A phenylalanine, set among leucines and charged side chains on one helix, marks the site on this target, a bacterial DUF2203 domain-containing protein. The binder is a 68-residue minibinder with two helices joined by a loop. All structures and outcomes here are computed predictions, not laboratory measurements.

Target sequence: MSDEPEDTLEADGELPGRRLYTVAGANALIPHLGRVFDRLDAGRVQIQELVEELASLGVQIGHAVPPPLAADPEVRPLLEVLFEVNEELREVLSELSELGVEIKGLDGLVDVRSRYEGRIVYLCWRRGEPAFTHWHELEAGFPGRAPILEADDFEGTLLV

Starting binder: SEEEEEAAELIEKYLENLIGFLKIYKEMEEEGKIEENPALFEFIMILIKINISILEDYKEYLEEEEKQ

In silico complex, binder last:
Amino acid sequence: MSDEPEDTLEADGELPGRRLYTVAGANALIPHLGRVFDRLDAGRVQIQELVEELASLGVQIGHAVPPPLAADPEVRPLLEVLFEVNEELREVLSELSELGVEIKGLDGLVDVRSRYEGRIVYLCWRRGEPAFTHWHELEAGFPGRAPILEADDFEGTLLV
Amino acid sequence: SEEEEEAAELIEKYLENLIGFLKIYKEMEEEGKIEENPALFEFIMILIKINISILEDYKEYLEEEEKQ
Repeated sequence: MSDEPEDTLEADGELPGRRLYTVAGANALIPHLGRVFDRLDAGRVQIQELVEELASLGVQIGHAVPPPLAADPEVRPLLEVLFEVNEELREVLSELSELGVEIKGLDGLVDVRSRYEGRIVYLCWRRGEPAFTHWHELEAGFPGRAPILEADDFEGTLLV
Repeated sequence: SEEEEEAAELIEKYLENLIGFLKIYKEMEEEGKIEENPALFEFIMILIKINISILEDYKEYLEEEEKQ
């Protein structure tokens, strides 16, 4: 059990969403993040299509709410699919929260936390980039991001 | 009836889903992320509103029945 000198060994009971990532650990997320944004895009379209189909049946969801026809055989299946899409999107968002992945823009902006020079910072990624190649201070945001010059300077905890 | 039982099950599922979204919202609030990510917040609110609308519609339907 001789291991790295980092804090990667203290992984019990830590709060979800407080994870710190190395650059390598963050890069390992990228295939999953691509699928997440694909699912979010598809889910938004599915919801729009379901809402429009329900409206064509006289059921308006989201704002002006008509009487529910949950037992109606034409409406009930659409409400069930709407639930399933809605539930899946919730599960995706909950999973990201548990991984400490922060969506900063639905067009594909992602931050994860890391430790750099003794402080917490964000490693920053935009959908389409092949790796996490930039970082920024917590309050600086995407416009204030800087290139990662030495990946080994960024420390993680549970996910090395 | 069986149709009413199936509708009640669907409503229960929507209620559980709403609770799950409220947990996500609470986590964002505790970390101070609401103002930082307005687009994500707006998206979550749209999803929450769908659940609330379904639940309110069903509640109103049951009150109109007055079957008791």

That phenylalanine, the target's Phe83, faces the binder's first helix. The binder's loop lies near the target strand bearing Glu102 to Lys104, and its second helix runs toward the target loop around Ile61. Every swap is made in the binder, on the running best.

## Candidate 1: I24Q

Ile24, in the first helix, rests against the target's Leu93 and Ser94. With I24Q in place, predicted binding is far weaker than for the starting design. The glutamine turns to the target's Arg90 and hydrogen-bonds to its backbone, while the binder shifts and its Tyr14 loses its hydrogen bonds. A polar amide probably makes a poor cover for Leu93.

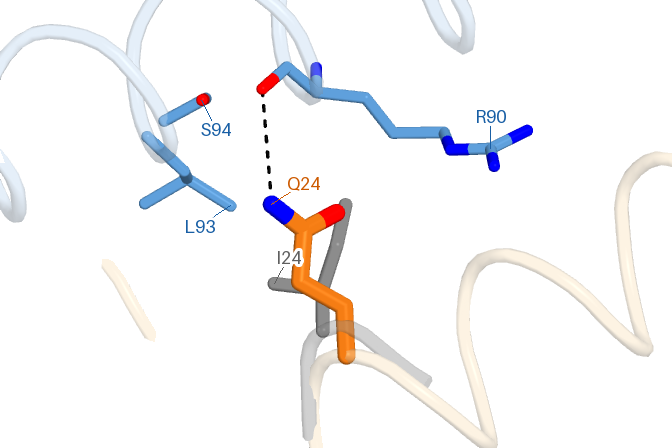
I24Q near the target's Arg90, Leu93 and Ser94, with the old binder overlaid on the new pose (old side chain gray, new orange, target blue). Here and below, any dashes link polar atoms that lie close in one sampled model; a bond that most other predictions lack is treated as absent in the text.

## Candidate 2: L40K

Leu40, early in the binder's second helix, contacts the target's Ile103. One would expect the L40K variant to bind far more weakly than the running best. The lysine only grazes Ile103, and its charge is presumably ill suited to this nonpolar patch.

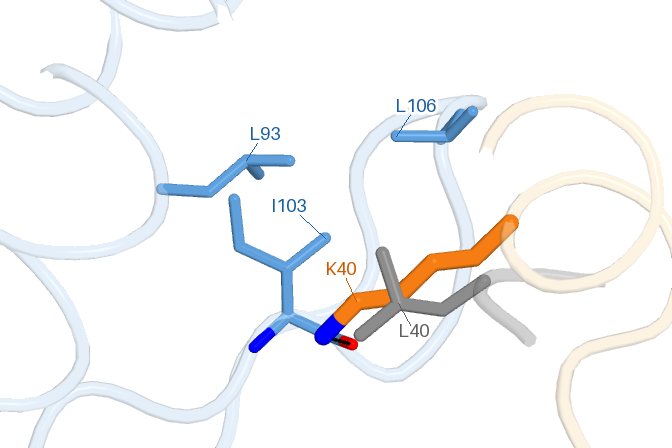
L40K with the target's Leu93, Ile103 and Leu106.

## Candidate 3: E3D and A7D

At the start of the first helix, Glu3 touches the target's Ala71, and Ala7 just reaches its Arg76. The predicted verdict on E3D with A7D is beneficial, and both are carried forward. Each aspartate forms a salt bridge with Arg76, and Asp7 also contacts the target's Ala70 and hydrogen-bonds to the Ala71 backbone. Charge pairing likely outweighs the contacts that the binder's Glu6 and Leu10 lose with Arg76, though neither swap can be credited alone.

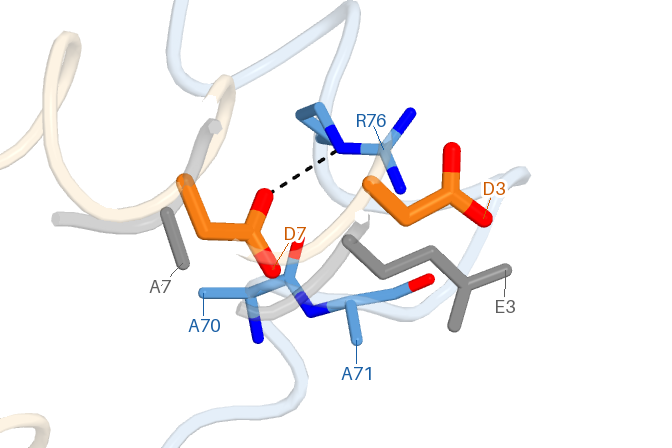
E3D and A7D with the target's Ala70, Ala71 and Arg76.

## Candidate 4: G20W and E31M

Gly20, in the first helix, lies at the edge of the target's Arg90, while Glu31, at that helix's end, has no stable partner. After G20W and E31M, the binder is predicted to hold on far more loosely than the running best. No reliable pose emerges. Tryptophan may not fit where glycine sat, but the two effects cannot be separated.

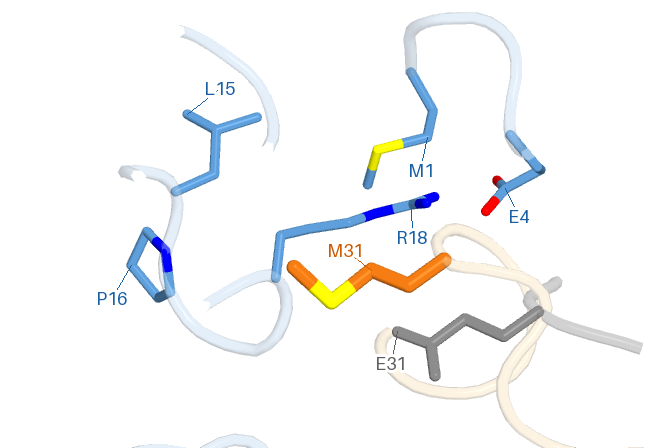
E31M in an uncertain pose, with the target's Met1, Glu4, Leu15, Pro16 and Arg18.

## Candidate 5: E31S

Glu31, still without a lasting target contact, becomes serine. Calculations indicate that E31S is roughly neutral toward complex formation, and it is not kept. Serine finds no partner either, suggesting that this position contributes little.

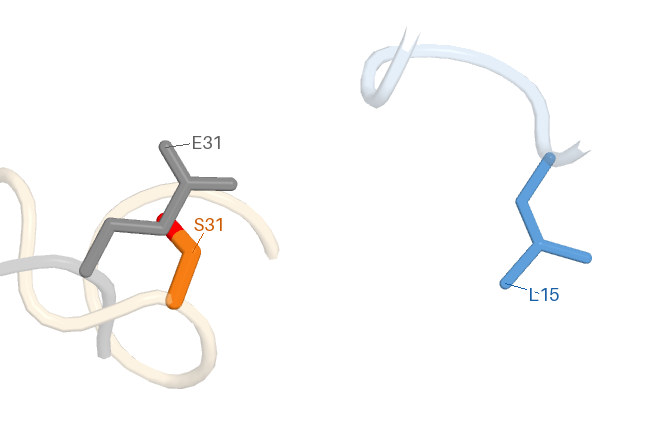
E31S with the target's Leu15.

## Candidate 6: F21L

Phe21, in the first helix, lies against the target's Asn86 and Arg90. With F21L in place, predicted binding is stronger, and this becomes the running best. Leucine touches only Arg90. Elsewhere, the binder's Leu47 gains a backbone hydrogen bond to Asn86 and its Ala39 reaches the target's Leu106, although its Ser53 loses a hydrogen bond. The smaller side chain may let the second helix settle closer.

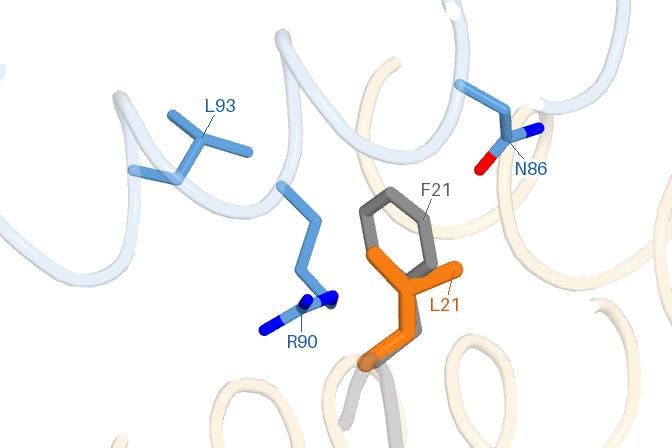
F21L with the target's Asn86, Arg90 and Leu93.

## Candidate 7: L55I, D57N and E64A

In the second helix, Asp57 hydrogen-bonds to the backbone of the target's Gly62, while Leu55 and Glu64 make no steady contact. The variant with L55I, D57N and E64A is expected to bind more tightly, and all three are carried forward. Asn57 rests on the target's Pro66, while Ile55 and Ala64 stay off the interface. The binder's Ser53 regains its hydrogen bond to the Gly62 backbone, and its Ile54 reaches the target's Leu79. A neutral amide may suit this proline-rich loop, but no swap is isolated.

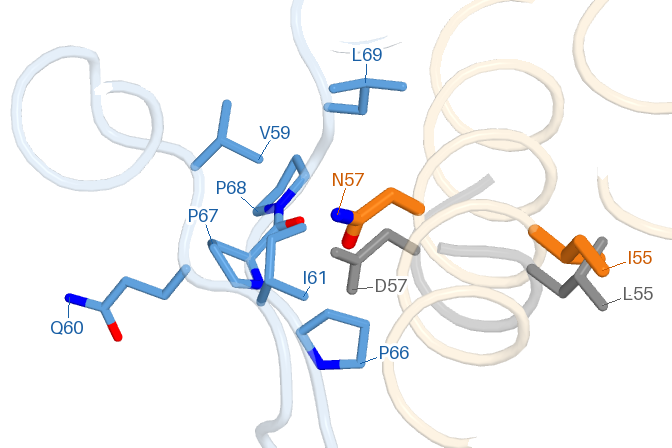
D57N and L55I with the target's Val59 to Ile61 and Pro66 to Leu69.

## Candidate 8: N37D, F43L and E60A

The loop's Asn37 hydrogen-bonds to the target's Ile103 backbone and touches Lys104. In the second helix, Phe43 nestles among the target's Leu40, Arg44, Leu89, Leu93 and Leu106, and Glu60 skims the proline-rich loop. The computed verdict on N37D, F43L and E60A together is detrimental. Leu43 only brushes the target's Leu40 and Arg44, Asp37 loses the hydrogen bond and sits near the like-charged Glu102, and Ala60 touches Pro66. An underfilled pocket and charge repulsion are both plausible causes.

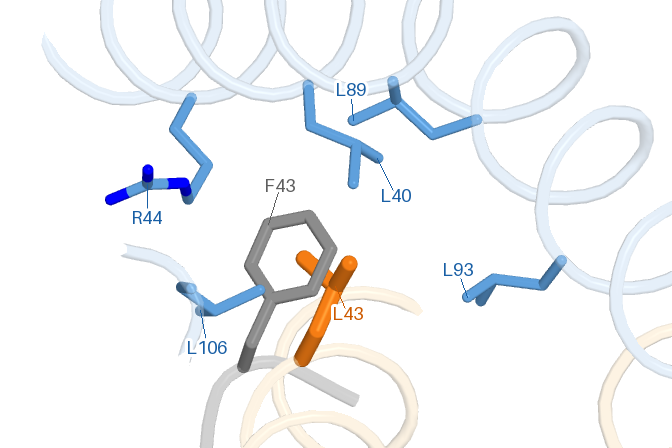
F43L with the target's Leu40, Arg44, Leu89, Leu93 and Leu106.

## Candidate 9: Y14F

Tyr14, in the first helix, leans on the target's Phe83 and hydrogen-bonds to the backbone at Leu79 and Phe83. After Y14F, the modelled binder holds on more loosely than the running best. The ring contacts both residues, but without a hydroxyl it cannot make those bonds, which likely explains the loss.

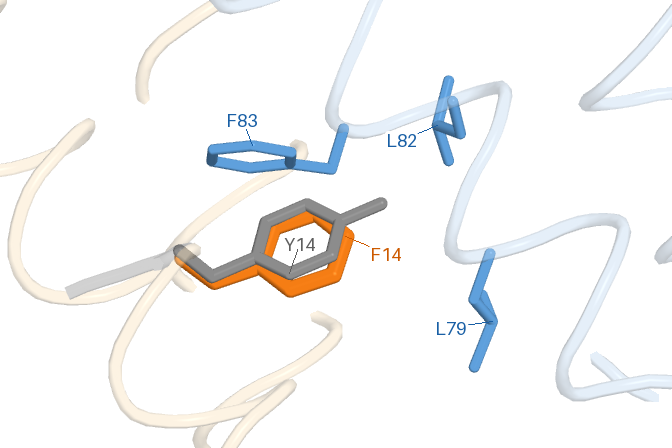
Y14F with the target's Leu79, Leu82 and Phe83.

## Candidate 10: N17L

Asn17, a turn further along, touches the target's Phe83 and Glu87 and hydrogen-bonds to Asn86 and Arg90. Calculations indicate that N17L disfavors complex formation. Leucine touches the same residues without hydrogen bonding, and the binder's Leu47 loses its hold on Asn86. This polar cluster appears to need a polar partner.

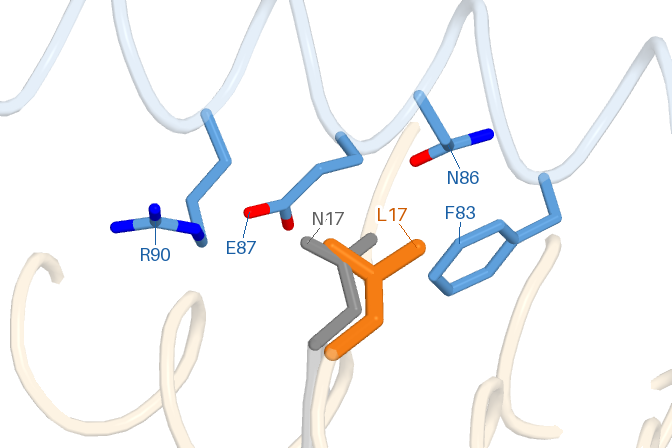
N17L with the target's Phe83, Asn86, Glu87 and Arg90.

## Candidate 11: Y14F, N37D and E42L

Tyr14 and Asn37 both hydrogen-bond to the target's backbone, while Glu42, in the second helix, has no regular partner. With Y14F, N37D and E42L in place, predicted binding is far weaker. Phe14 keeps only its Phe83 contact, Asp37 trades the Ile103 bond for one to the target's Gly105 backbone, and Leu42 stays unengaged. The drop exceeds that for Y14F alone, so at least one other swap probably adds a cost.

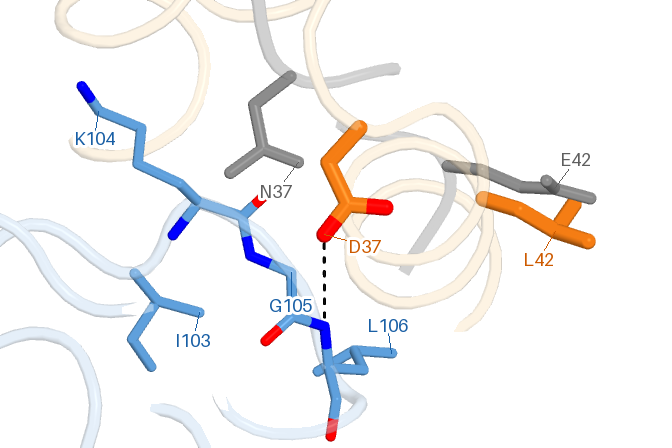
N37D and E42L with the target's Ile103, Lys104, Gly105 and Leu106.

## Candidate 12: Y14F, N17L and I54V

Tyr14 and Asn17 hydrogen-bond around the target's Phe83, and Ile54, in the second helix, touches its Ile61 and Leu79. One would expect Y14F, N17L and I54V together to bind far more weakly than the running best. Positions 14 and 17 still pack but lose their hydrogen bonds, and the shorter Val54 no longer reaches Ile61. The polar losses probably accumulate, leaving valine's share uncertain.

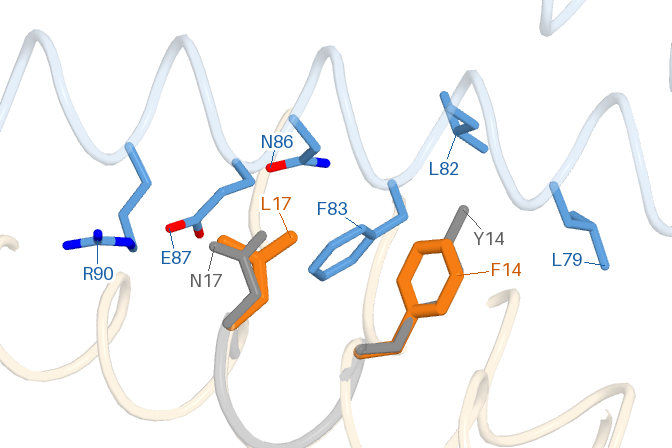
Y14F and N17L with the target's Leu79, Leu82, Phe83, Asn86, Glu87 and Arg90.

## Candidate 13: L40K

In the running best, the binder's Leu40 only lightly touches the target's Leu93, Ile103 and Leu106. The predicted verdict on L40K in this setting is detrimental. Lysine hydrogen-bonds to the target's Ser97, and the binder's loop rearranges its contacts. The new bond apparently does not repay the cost of a charge beside nonpolar residues.

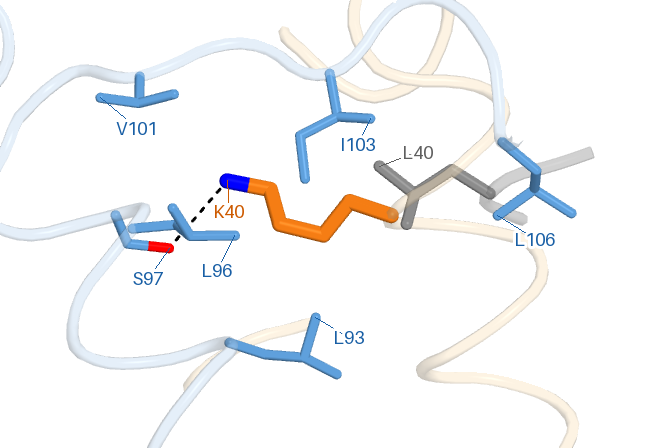
L40K with the target's Leu93, Leu96, Ser97, Val101, Ile103 and Leu106.

## Candidate 14: L21F, N37I and N57D

Leu21 touches the target's Arg90, Asn37 bonds to its Ile103 backbone, and Asn57 rests on its Pro66. After L21F, N37I and N57D, the binder is predicted to hold on more loosely. Phe21 regains Asn86, Ile37 meets Ile103 and Lys104 without a hydrogen bond, and Asp57 just grazes the target's Val65. The binder's Phe43 also loses part of its pocket. Two swaps reverse earlier ones and the third removes a polar contact, so any could contribute.

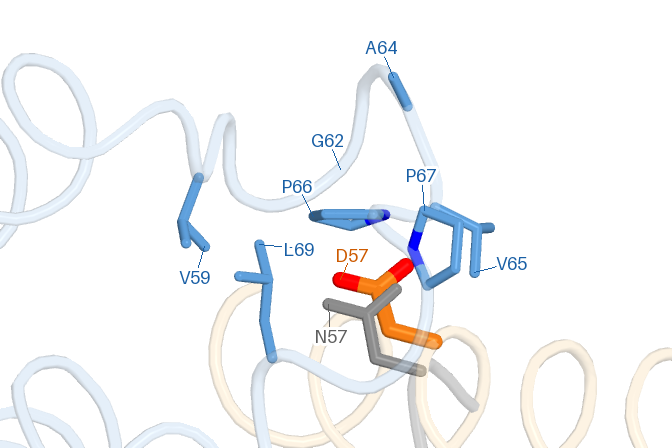
N57D with the target's Val59, Gly62, Ala64 to Pro67 and Leu69.

## Candidate 15: N17L and N37D

Asn17 bonds to the target's Asn86 and Arg90, and Asn37 to its Ile103 backbone. Calculations indicate that N17L with N37D strongly disfavors complex formation. Leu17 makes no hydrogen bonds, Asp37 bonds to the Gly105 backbone instead, and the binder's Ala39 and Phe43 lose packing. The decline exceeds that for N17L alone, implicating N37D, perhaps because aspartate cannot donate a hydrogen bond as the amide can.

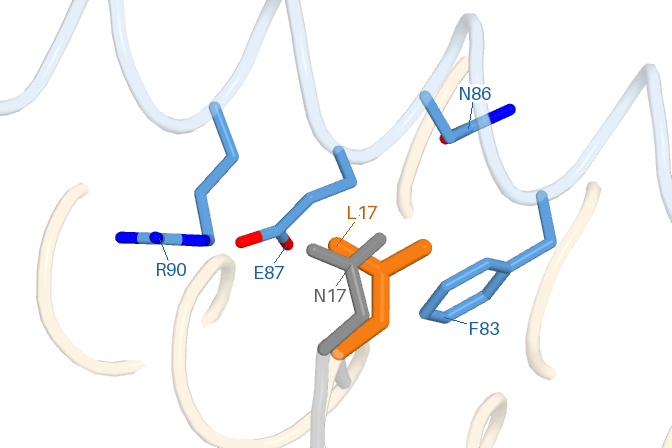
N17L with the target's Phe83, Asn86, Glu87 and Arg90.

## Candidate 16: E56D

Glu56, in the second helix, has no persistent target contact. With E56D in place, predicted binding is about the same, and the swap is not kept. Aspartate retains the charge and likewise stays off the interface.

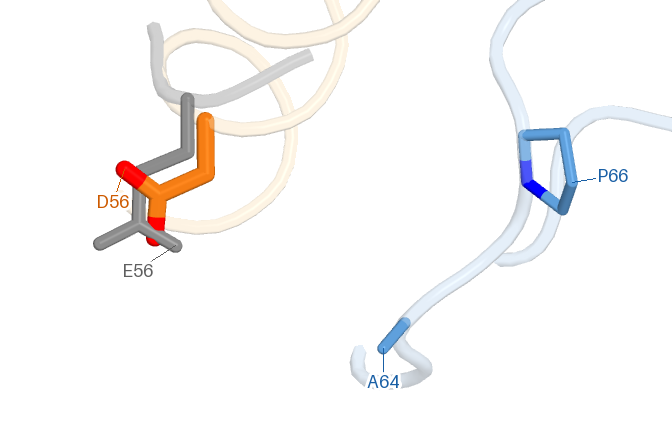
E56D with the target's Ala64 and Pro66.

## The overall best

Candidate 7 is the best design, carrying E3D, A7D, F21L, L55I, D57N and E64A. Its modelled interface is confident, and its predicted binding is far stronger than that of the start.

Final binder: SEDEEEDAELIEKYLENLIGLLKIYKEMEEEGKIEENPALFEFIMILIKINISIIENYKEYLEAEEKQ

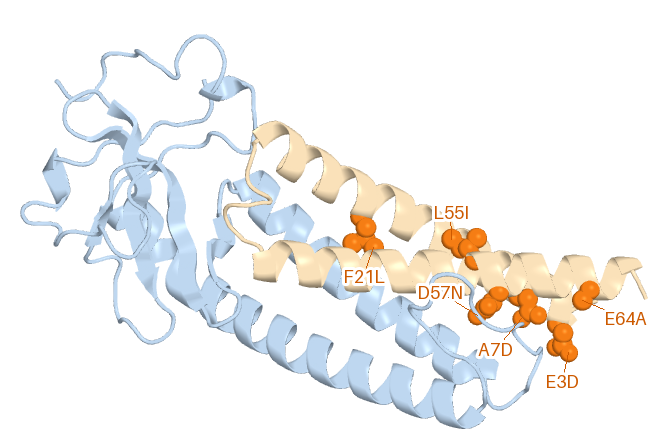
The final complex, with the target pale blue, the binder pale orange and side chains that differ from the start as orange spheres.

## What the target wants

The predictions favor hydrogen-bonding side chains in otherwise close packing: binder Tyr14 against the target's backbone near Phe83, Asn17 between its Asn86 and Arg90, and probably Asn37 at its Ile103. They favor nonpolar residues at binder positions 24 and 40, near the target's Leu93 and Ile103, and leucine over phenylalanine at 21. Evidence from combined swaps also supports aspartates at 3 and 7 facing the target's Arg76, an aromatic ring at 43 in the leucine-lined pocket, and a neutral amide at 57.

The predictions argue against removing the polar groups at 14 and 17, placing glutamine at 24 or lysine at 40, and, less certainly, aspartate at 37 or bulk at 20. The small polar swaps at 31 and 56, away from the interface, make little predicted difference.